# Mutating a nanobody against a tautomerase-like protein

The starting design is a nanobody (VHH): QVQLVESGGGLVQPGGSLRLSCAASGIILSSASAGWYRQAPGKQRELVARSFSSGRTFYADSVKGRFTISRDNDKSTVYLQMNSLKPEDTAVYYCNIIDYVRSTGLYRFSWGQGTQVTVSS

It sits against helices and adjoining loops of its target, a 4-oxalocrotonate tautomerase-like domain-containing protein from Comamonadaceae: MPTLVLKIAPLQNPERYRQLASALTDLTVQLLGKRREVTAVVIDDLPSARWHIGGAPVEQPTALLEISITQGTNTGEEKGAFIQAAFAELQRQLAGDGTLAPASYVVVRELPASDWGYGGRTQQARKQALAA

Folding the sequences together gives this model.
């Protein structure tokens, strides 16, 4: 069940947080087939002065998105489509008609089912309970 | 180059059934993700069902148990069997295909023109 951590420069407002979280949740459900009710999005924004690319503070909107999913639950093509669509949505919301800074990354982290979970249970334990 | 042609929409009474088809040309469906979306007037387009290339499927809660997505890769066609239809299912239904284009290194999101489904007494 995925977790998304989004870092952004510059600082945003509460309405933007809502719009970003909604859009990223939608993409996660639509492109990766994950359950909406357990998709978590955490947003952490920064002043541009604390975000550096090439050794210099950023002067464009900038983002880093990390999504964690269980290993083996999505194909390379599903992950690639998510990376492309998530970047496009971040650019649309944060940069409008412009572009995000060049080193704005979308990262898919795959975790063994034994290594993470929610509600105090691993994803492996949840999968085994469903098969039983 | 890619063409998606939806068919099978129409007017149906509550409780009825329809089967939507999406004929896809210019793509290899077996390696693609295929989905059905719908858009009611004044609402945003929403995902109804998706058939992933892996064989996994996804359904929106509002249609789970009533709708079934399937594909025939040899005929390059995606289907949506809609049973126990409700007035709330009234919308334009769109086929969506996502495939990888090796020459550009990008994923291509293709959409059909839509087929109207109206559920009314």
């Amino acid at each position: 069940m995925p977790t998304l951590v989004l870092k952004i420069a510059p600082l945003q407002n509460p309405e933007r947080y809502r719009q970003l979280a909604s859009a990223l949740t939608d993409l996660t459900v639509q492109l990766l087939g994950k359950r909406r009710e357990v998709t978590a999005v955490v947003i952490d924004d920064l002043p541009s002065a604390r975000w550096h690319i090439g050794g210099a503070p950023v002067e464009q909107p900038t983002a880093l998105l990390e999504i964690s999913i269980t290993q083996g639950t999505n194909t390379g093509e599903e992950k690639g489509a998510f990376i492309q669509a998530a970047f496009a949505e971040l650019q649309r919301q944060l940069a409008g008609d412009g572009t995000l800074a060049p080193a704005s990354y979308v990262v898919v982290r795959e975790l063994p089912a034994s290594d993470w979970g929610y509600g105090g249970r691993t994803q492996q334990a949840r999968k085994q309970a469903l098969a039983a | 180059q890619v063409q998606l042609v939806e068919s099978g929409g129409g007017l149906v009474q509550p409780g009825g059934s329809l089967r939507l088809s999406c004929a896809a040309s210019g793509i290899i469906l077996s390696s693609a993700s295929a989905g059905w979306y719908r858009q009611a007037p004044g609402k945003q387009r929403e995902l109804v069902a998706r058939s992933f290339s892996s064989g996994r499927t996804f359904y929106a809660d509002s249609v789970k148990g009533r709708f079934t997505i399937s594909r025939d890769n040899d005929k390059s066609t995606v289907y949506l069997q809609m049973n126990s239809l409700k007035p709330e299912d009234t919308a334009v239904y769109y086929c969506n295909i996502i495939d990888y284009v090796r020459s550009t290194g990008l994923y291509r999101f293709s959409w059909g023109q839509g087929t109207q489904v109206t559920v009314s007494s």

Residues are numbered sequentially along each chain, not by an antibody scheme. The nanobody's CDR2 loop (Arg50, Phe52, Arg56, Phe58) lies along target residues 29 to 33 and reaches target Thr73 and Glu78. Its CDR3 loop (Leu106, Tyr107, Phe109) covers target Leu31 and the helical surface from Glu77 to Gln84, while framework residues Tyr37 and Leu47 rest against target Gln30.

All structures and mutation effects here come from computational prediction, not measurement. Each candidate adds one nanobody mutation to the baseline, the best design so far.

## Lysine in place of Tyr107

How does lysine fare here? It ranks far worse than the baseline.

Tyrosine spreads across target Glu77, Gly80, Ala81 and Gln84, with a backbone hydrogen bond to Gln84. Small glycine and alanine leave a shallow surface that probably suits a ring better than a flexible, charged chain. The lysine candidate has no reliable pose.

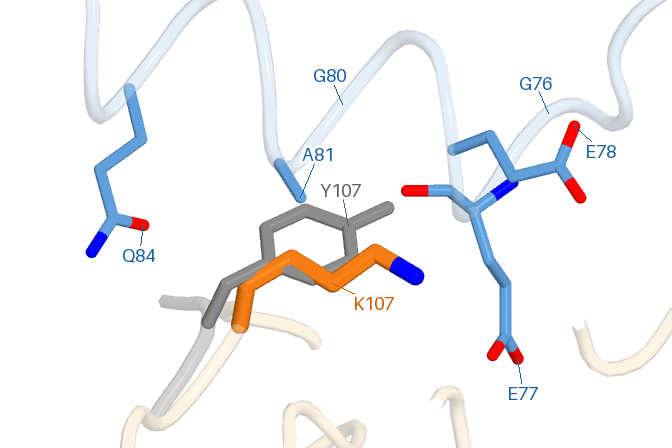
Lysine (orange) in place of Tyr107 (gray), overlaid on the baseline pose, with target residues including Gly80 and Ala81 in blue. In every panel, a dashed line is a polar contact in that particular model; the text follows the consensus of the predictions, so the two can differ.

## Threonine in place of Tyr107

What about an uncharged replacement? Threonine underperforms badly in silico.

It keeps a hydroxyl but is probably too short to cover the target helix as the ring does, and the nanobody's placement becomes uncertain.

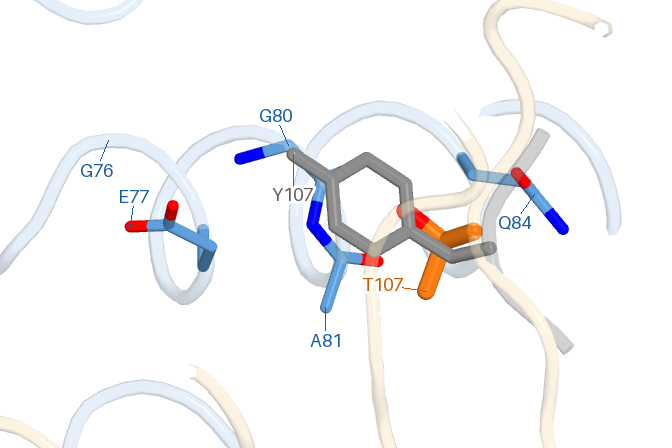
Threonine in place of Tyr107, with target Glu77, Gly80, Ala81 and Gln84.

## Tyrosine in place of Phe52

What does an added hydroxyl do? The candidate ranks far worse.

Phe52 nestles against target Leu32 and Glu78, whereas tyrosine yields no dependable pose. The site may lack room for the hydroxyl, or bury it without a hydrogen-bond partner.

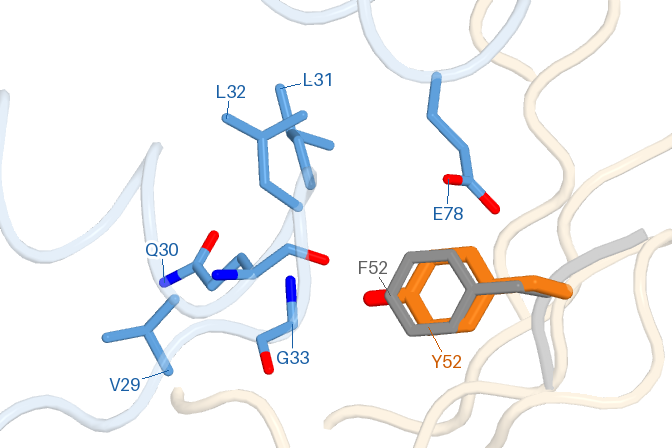
Tyrosine in place of Phe52, overlaid on the baseline pose, with target Leu32 and Glu78.

## Histidine in place of Leu106

How does a polar ring compare with leucine? The two rank about equally, so leucine stays.

Leucine leans on target Gln84, which histidine only grazes. That packing appears to contribute little.

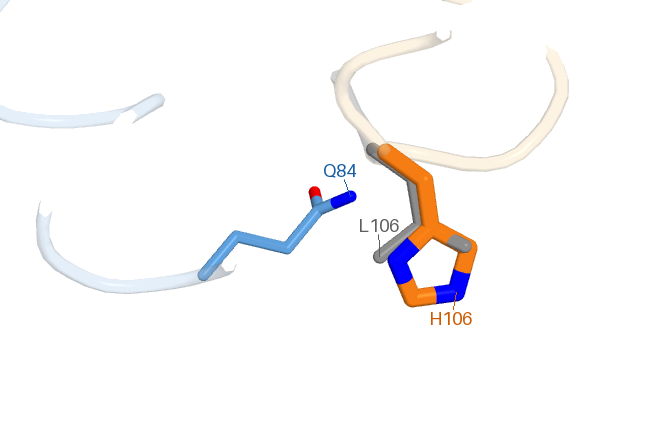
Histidine in place of Leu106, with target Gln84.

## Tyrosine in place of Phe109

How does this ring respond to a hydroxyl? The mutation underperforms in silico by a wide margin.

Phe109 makes a hydrophobic contact with target Leu31, where a polar tip may be costly to bury. The candidate cannot be placed with confidence, so this remains an inference.

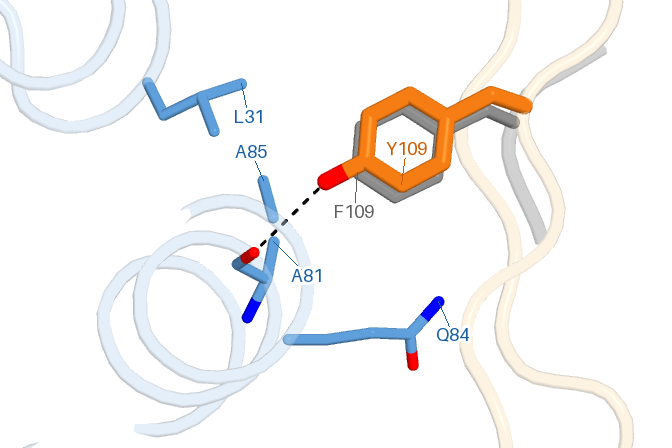
Tyrosine in place of Phe109, with target Leu31, Ala81 and Ala85.

## Glycine in place of Ser54

What happens without this side chain? The candidate outperforms the baseline in silico, and Gly54 is carried forward.

Serine only brushes target Thr75 and Glu78, and glycine makes no consistent contact, so contacts do not explain the gain. Glycine may let CDR2 turn with less strain.

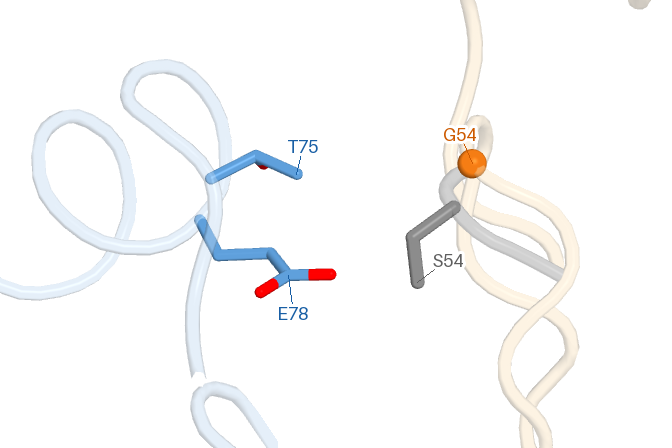
Glycine in place of Ser54, with target Thr75 and Glu78.

## Glycine in place of Ser53

And the same mutation next door? The ranking is essentially unchanged, and Ser53 remains.

Serine's hydrogen bond to target Glu77 disappears, with no lasting contact to replace it. Either that bond is worth little or backbone freedom offsets its loss.

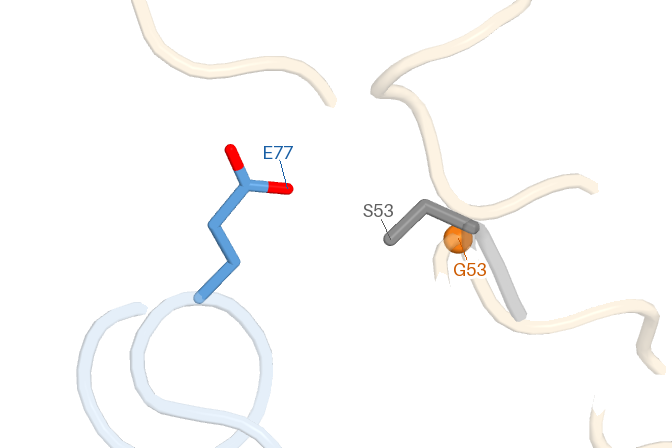
Glycine in place of Ser53, with target Glu77.

## Serine in place of Tyr107

Where does serine rank? Worse than the baseline.

The nanobody adopts a different pose. Instead of covering target Glu77 to Gln84, this position touches target Gly33 and hydrogen-bonds to its backbone. The shift suggests that tyrosine helps set the nanobody's orientation.

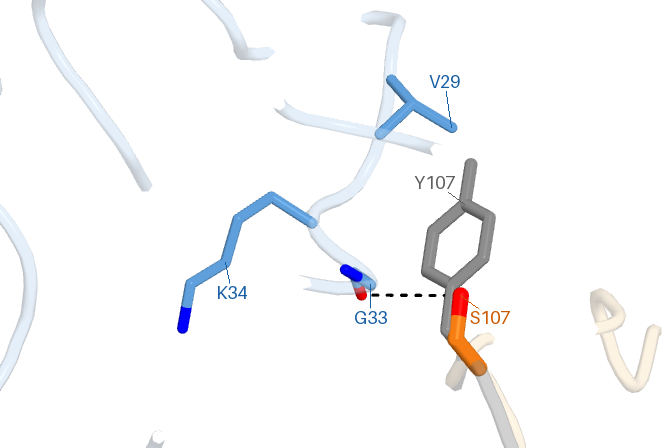
Serine in place of Tyr107, with the baseline overlaid on the new pose beside target Val29, Gly33 and Lys34.

## Glutamine in place of Tyr107

How does a longer polar side chain do? Glutamine ranks far worse.

No convincing pose emerges. An amide offers reach and hydrogen bonds, but apparently cannot replace a broad ring lying over target Gly80 and Ala81.

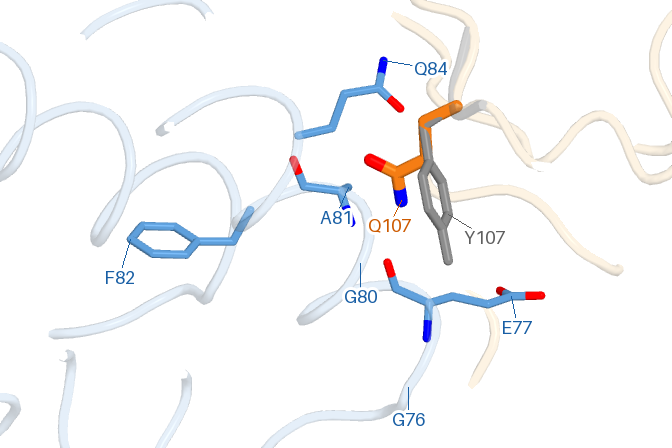
Glutamine in place of Tyr107, overlaid on the baseline pose, with target Gly80, Ala81 and Gln84.

## Tyrosine in place of Arg50

What comes of exchanging charge for a ring? In silico, the candidate underperforms heavily.

Arginine hydrogen-bonds to the backbone of target Gln30, while tyrosine finds no stable partner. Nanobody Ser53 gains a hydrogen bond to target Thr75, but nanobody Arg56 now lies near target Lys34, another positive charge. The lost bond and possible repulsion may both contribute.

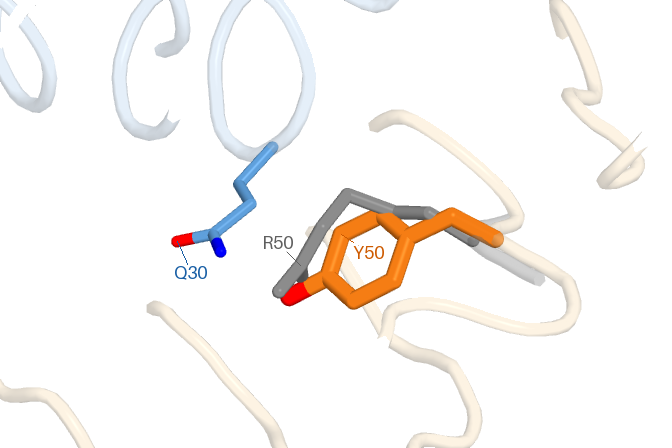
Tyrosine in place of Arg50, with target Gln30.

## Asparagine in place of Arg56

How does a short amide compare with arginine? It ranks worse.

Arg56 forms a salt bridge with target Glu78 and a hydrogen bond to the backbone of target Leu32. Asparagine loses both and merely skims target Thr73. A new hydrogen bond from nanobody Ser53 to target Thr75 seems insufficient compensation.

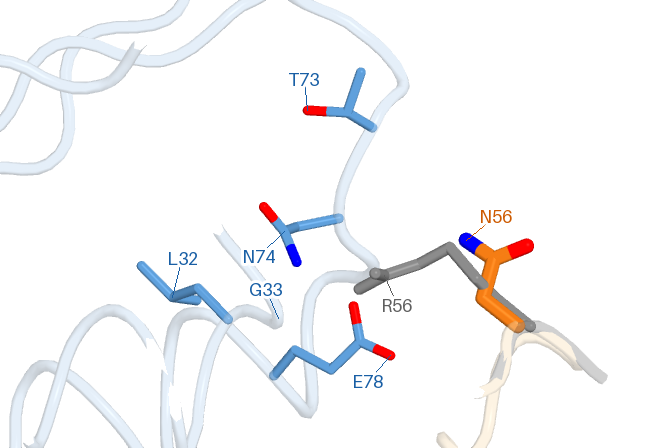
Asparagine in place of Arg56, with target Leu32, Thr73 and Glu78.

## Isoleucine in place of Phe58

What does a smaller hydrophobic residue do here? It ranks better, and Ile58 joins Gly54 in the baseline.

Phenylalanine contacts target Val29 and Gly33, and isoleucine keeps only Gly33, so extra packing is an unlikely explanation. However, nanobody Asp61 no longer sits close to target Glu37, and separating those negative charges may help.

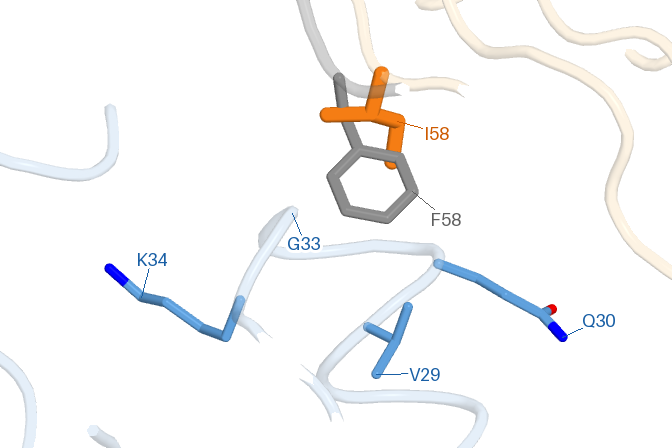
Isoleucine in place of Phe58, with target Val29 and Gly33.

## Serine in place of Arg50

How does this position take a small residue? Serine underperforms the new baseline in silico.

It scarcely reaches target Gln30, losing arginine's hydrogen bond to that backbone, and nanobody Tyr37 loses its own bond to Gln30. Nanobody Phe52 gains packing against target Gln30 and Leu32, apparently too little to make up the difference.

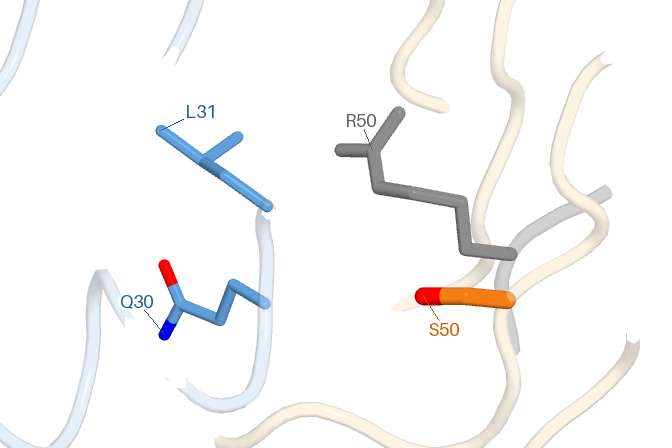
Serine in place of Arg50, with target Gln30 and Leu31.

## Asparagine in place of Ser31

What effect does this CDR1 mutation have? The candidate ranks roughly level with the baseline and is not kept.

Serine has only a glancing contact with target Glu77, and asparagine has no persistent one, consistent with a position on the interface's fringe.

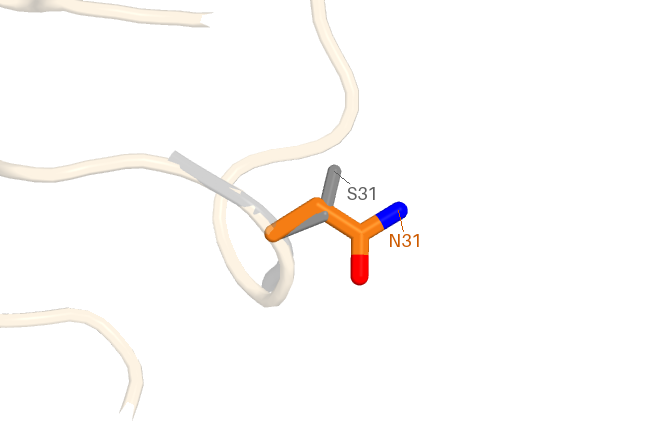
Asparagine in place of Ser31, with no target residue near enough to draw.

## Threonine in place of Tyr107, with Gly54 and Ile58

How does threonine fare on the updated baseline? Again it ranks far worse.

Tyrosine's contacts along the target helix give way to an uncertain pose. The CDR2 mutations do not seem to reduce the reliance on this ring.

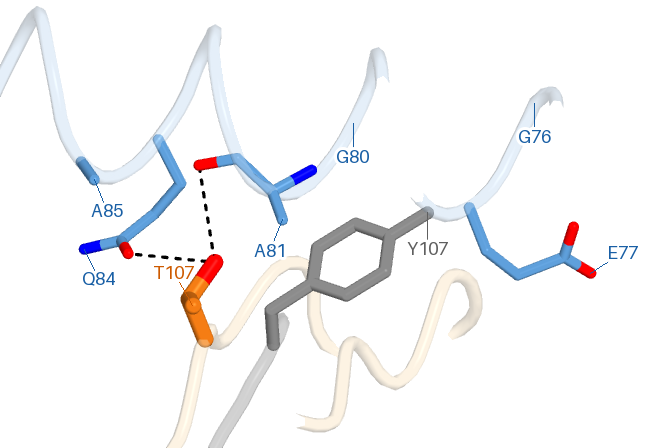
Threonine in place of Tyr107, with target Glu77, Gly80, Ala81 and Gln84.

## Methionine in place of Arg56

What does length without charge achieve? Methionine underperforms severely in silico.

It settles against target Gly33, and nanobody Phe52 gains contact with target Leu32. But the salt bridge to target Glu78 and the hydrogen bond to Leu32's backbone are gone. Together with asparagine, this suggests that arginine's charged, hydrogen-donating tip matters.

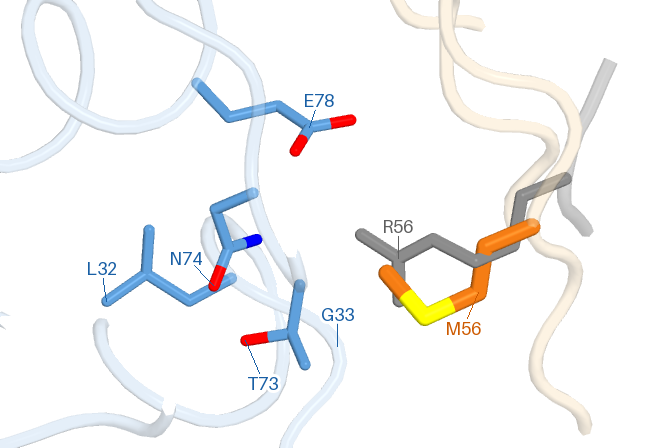
Methionine in place of Arg56, with target Leu32, Gly33 and Glu78.

## What the target favors

The best design carries glycine in place of Ser54 and isoleucine in place of Phe58: QVQLVESGGGLVQPGGSLRLSCAASGIILSSASAGWYRQAPGKQRELVARSFSGGRTIYADSVKGRFTISRDNDKSTVYLQMNSLKPEDTAVYYCNIIDYVRSTGLYRFSWGQGTQVTVSS

It ranks far better than the start, and its interface is predicted with moderate confidence.

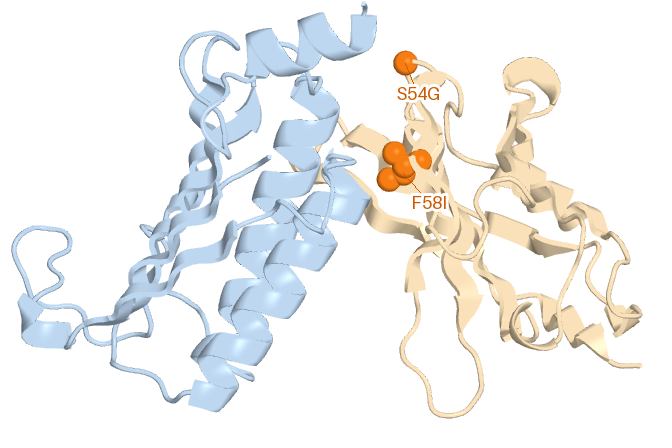
The final complex, with the target pale blue, the nanobody pale orange and mutated positions 54 and 58 as orange spheres.

The predictions favor three aromatic residues on the nanobody: Tyr107 over target Glu77, Gly80, Ala81 and Gln84; Phe109 against target Leu31; and Phe52, which now meets target Leu31, Gly33 and Glu78. They also favor two arginines, with Arg50 bonding to the backbone of target Gln30 and Arg56 linking target Leu32 and Glu78.

Around this core, glycine is preferred to serine at nanobody position 54 and isoleucine to phenylalanine at 58. Positions 31, 53 and 106 each tolerate the one replacement tried.

For predicted binding, avoid nonaromatic polar or charged residues at nanobody position 107, hydroxyls on the rings at 52 and 109, and replacements at 50 or 56 that give up arginine's hydrogen bonds and charge.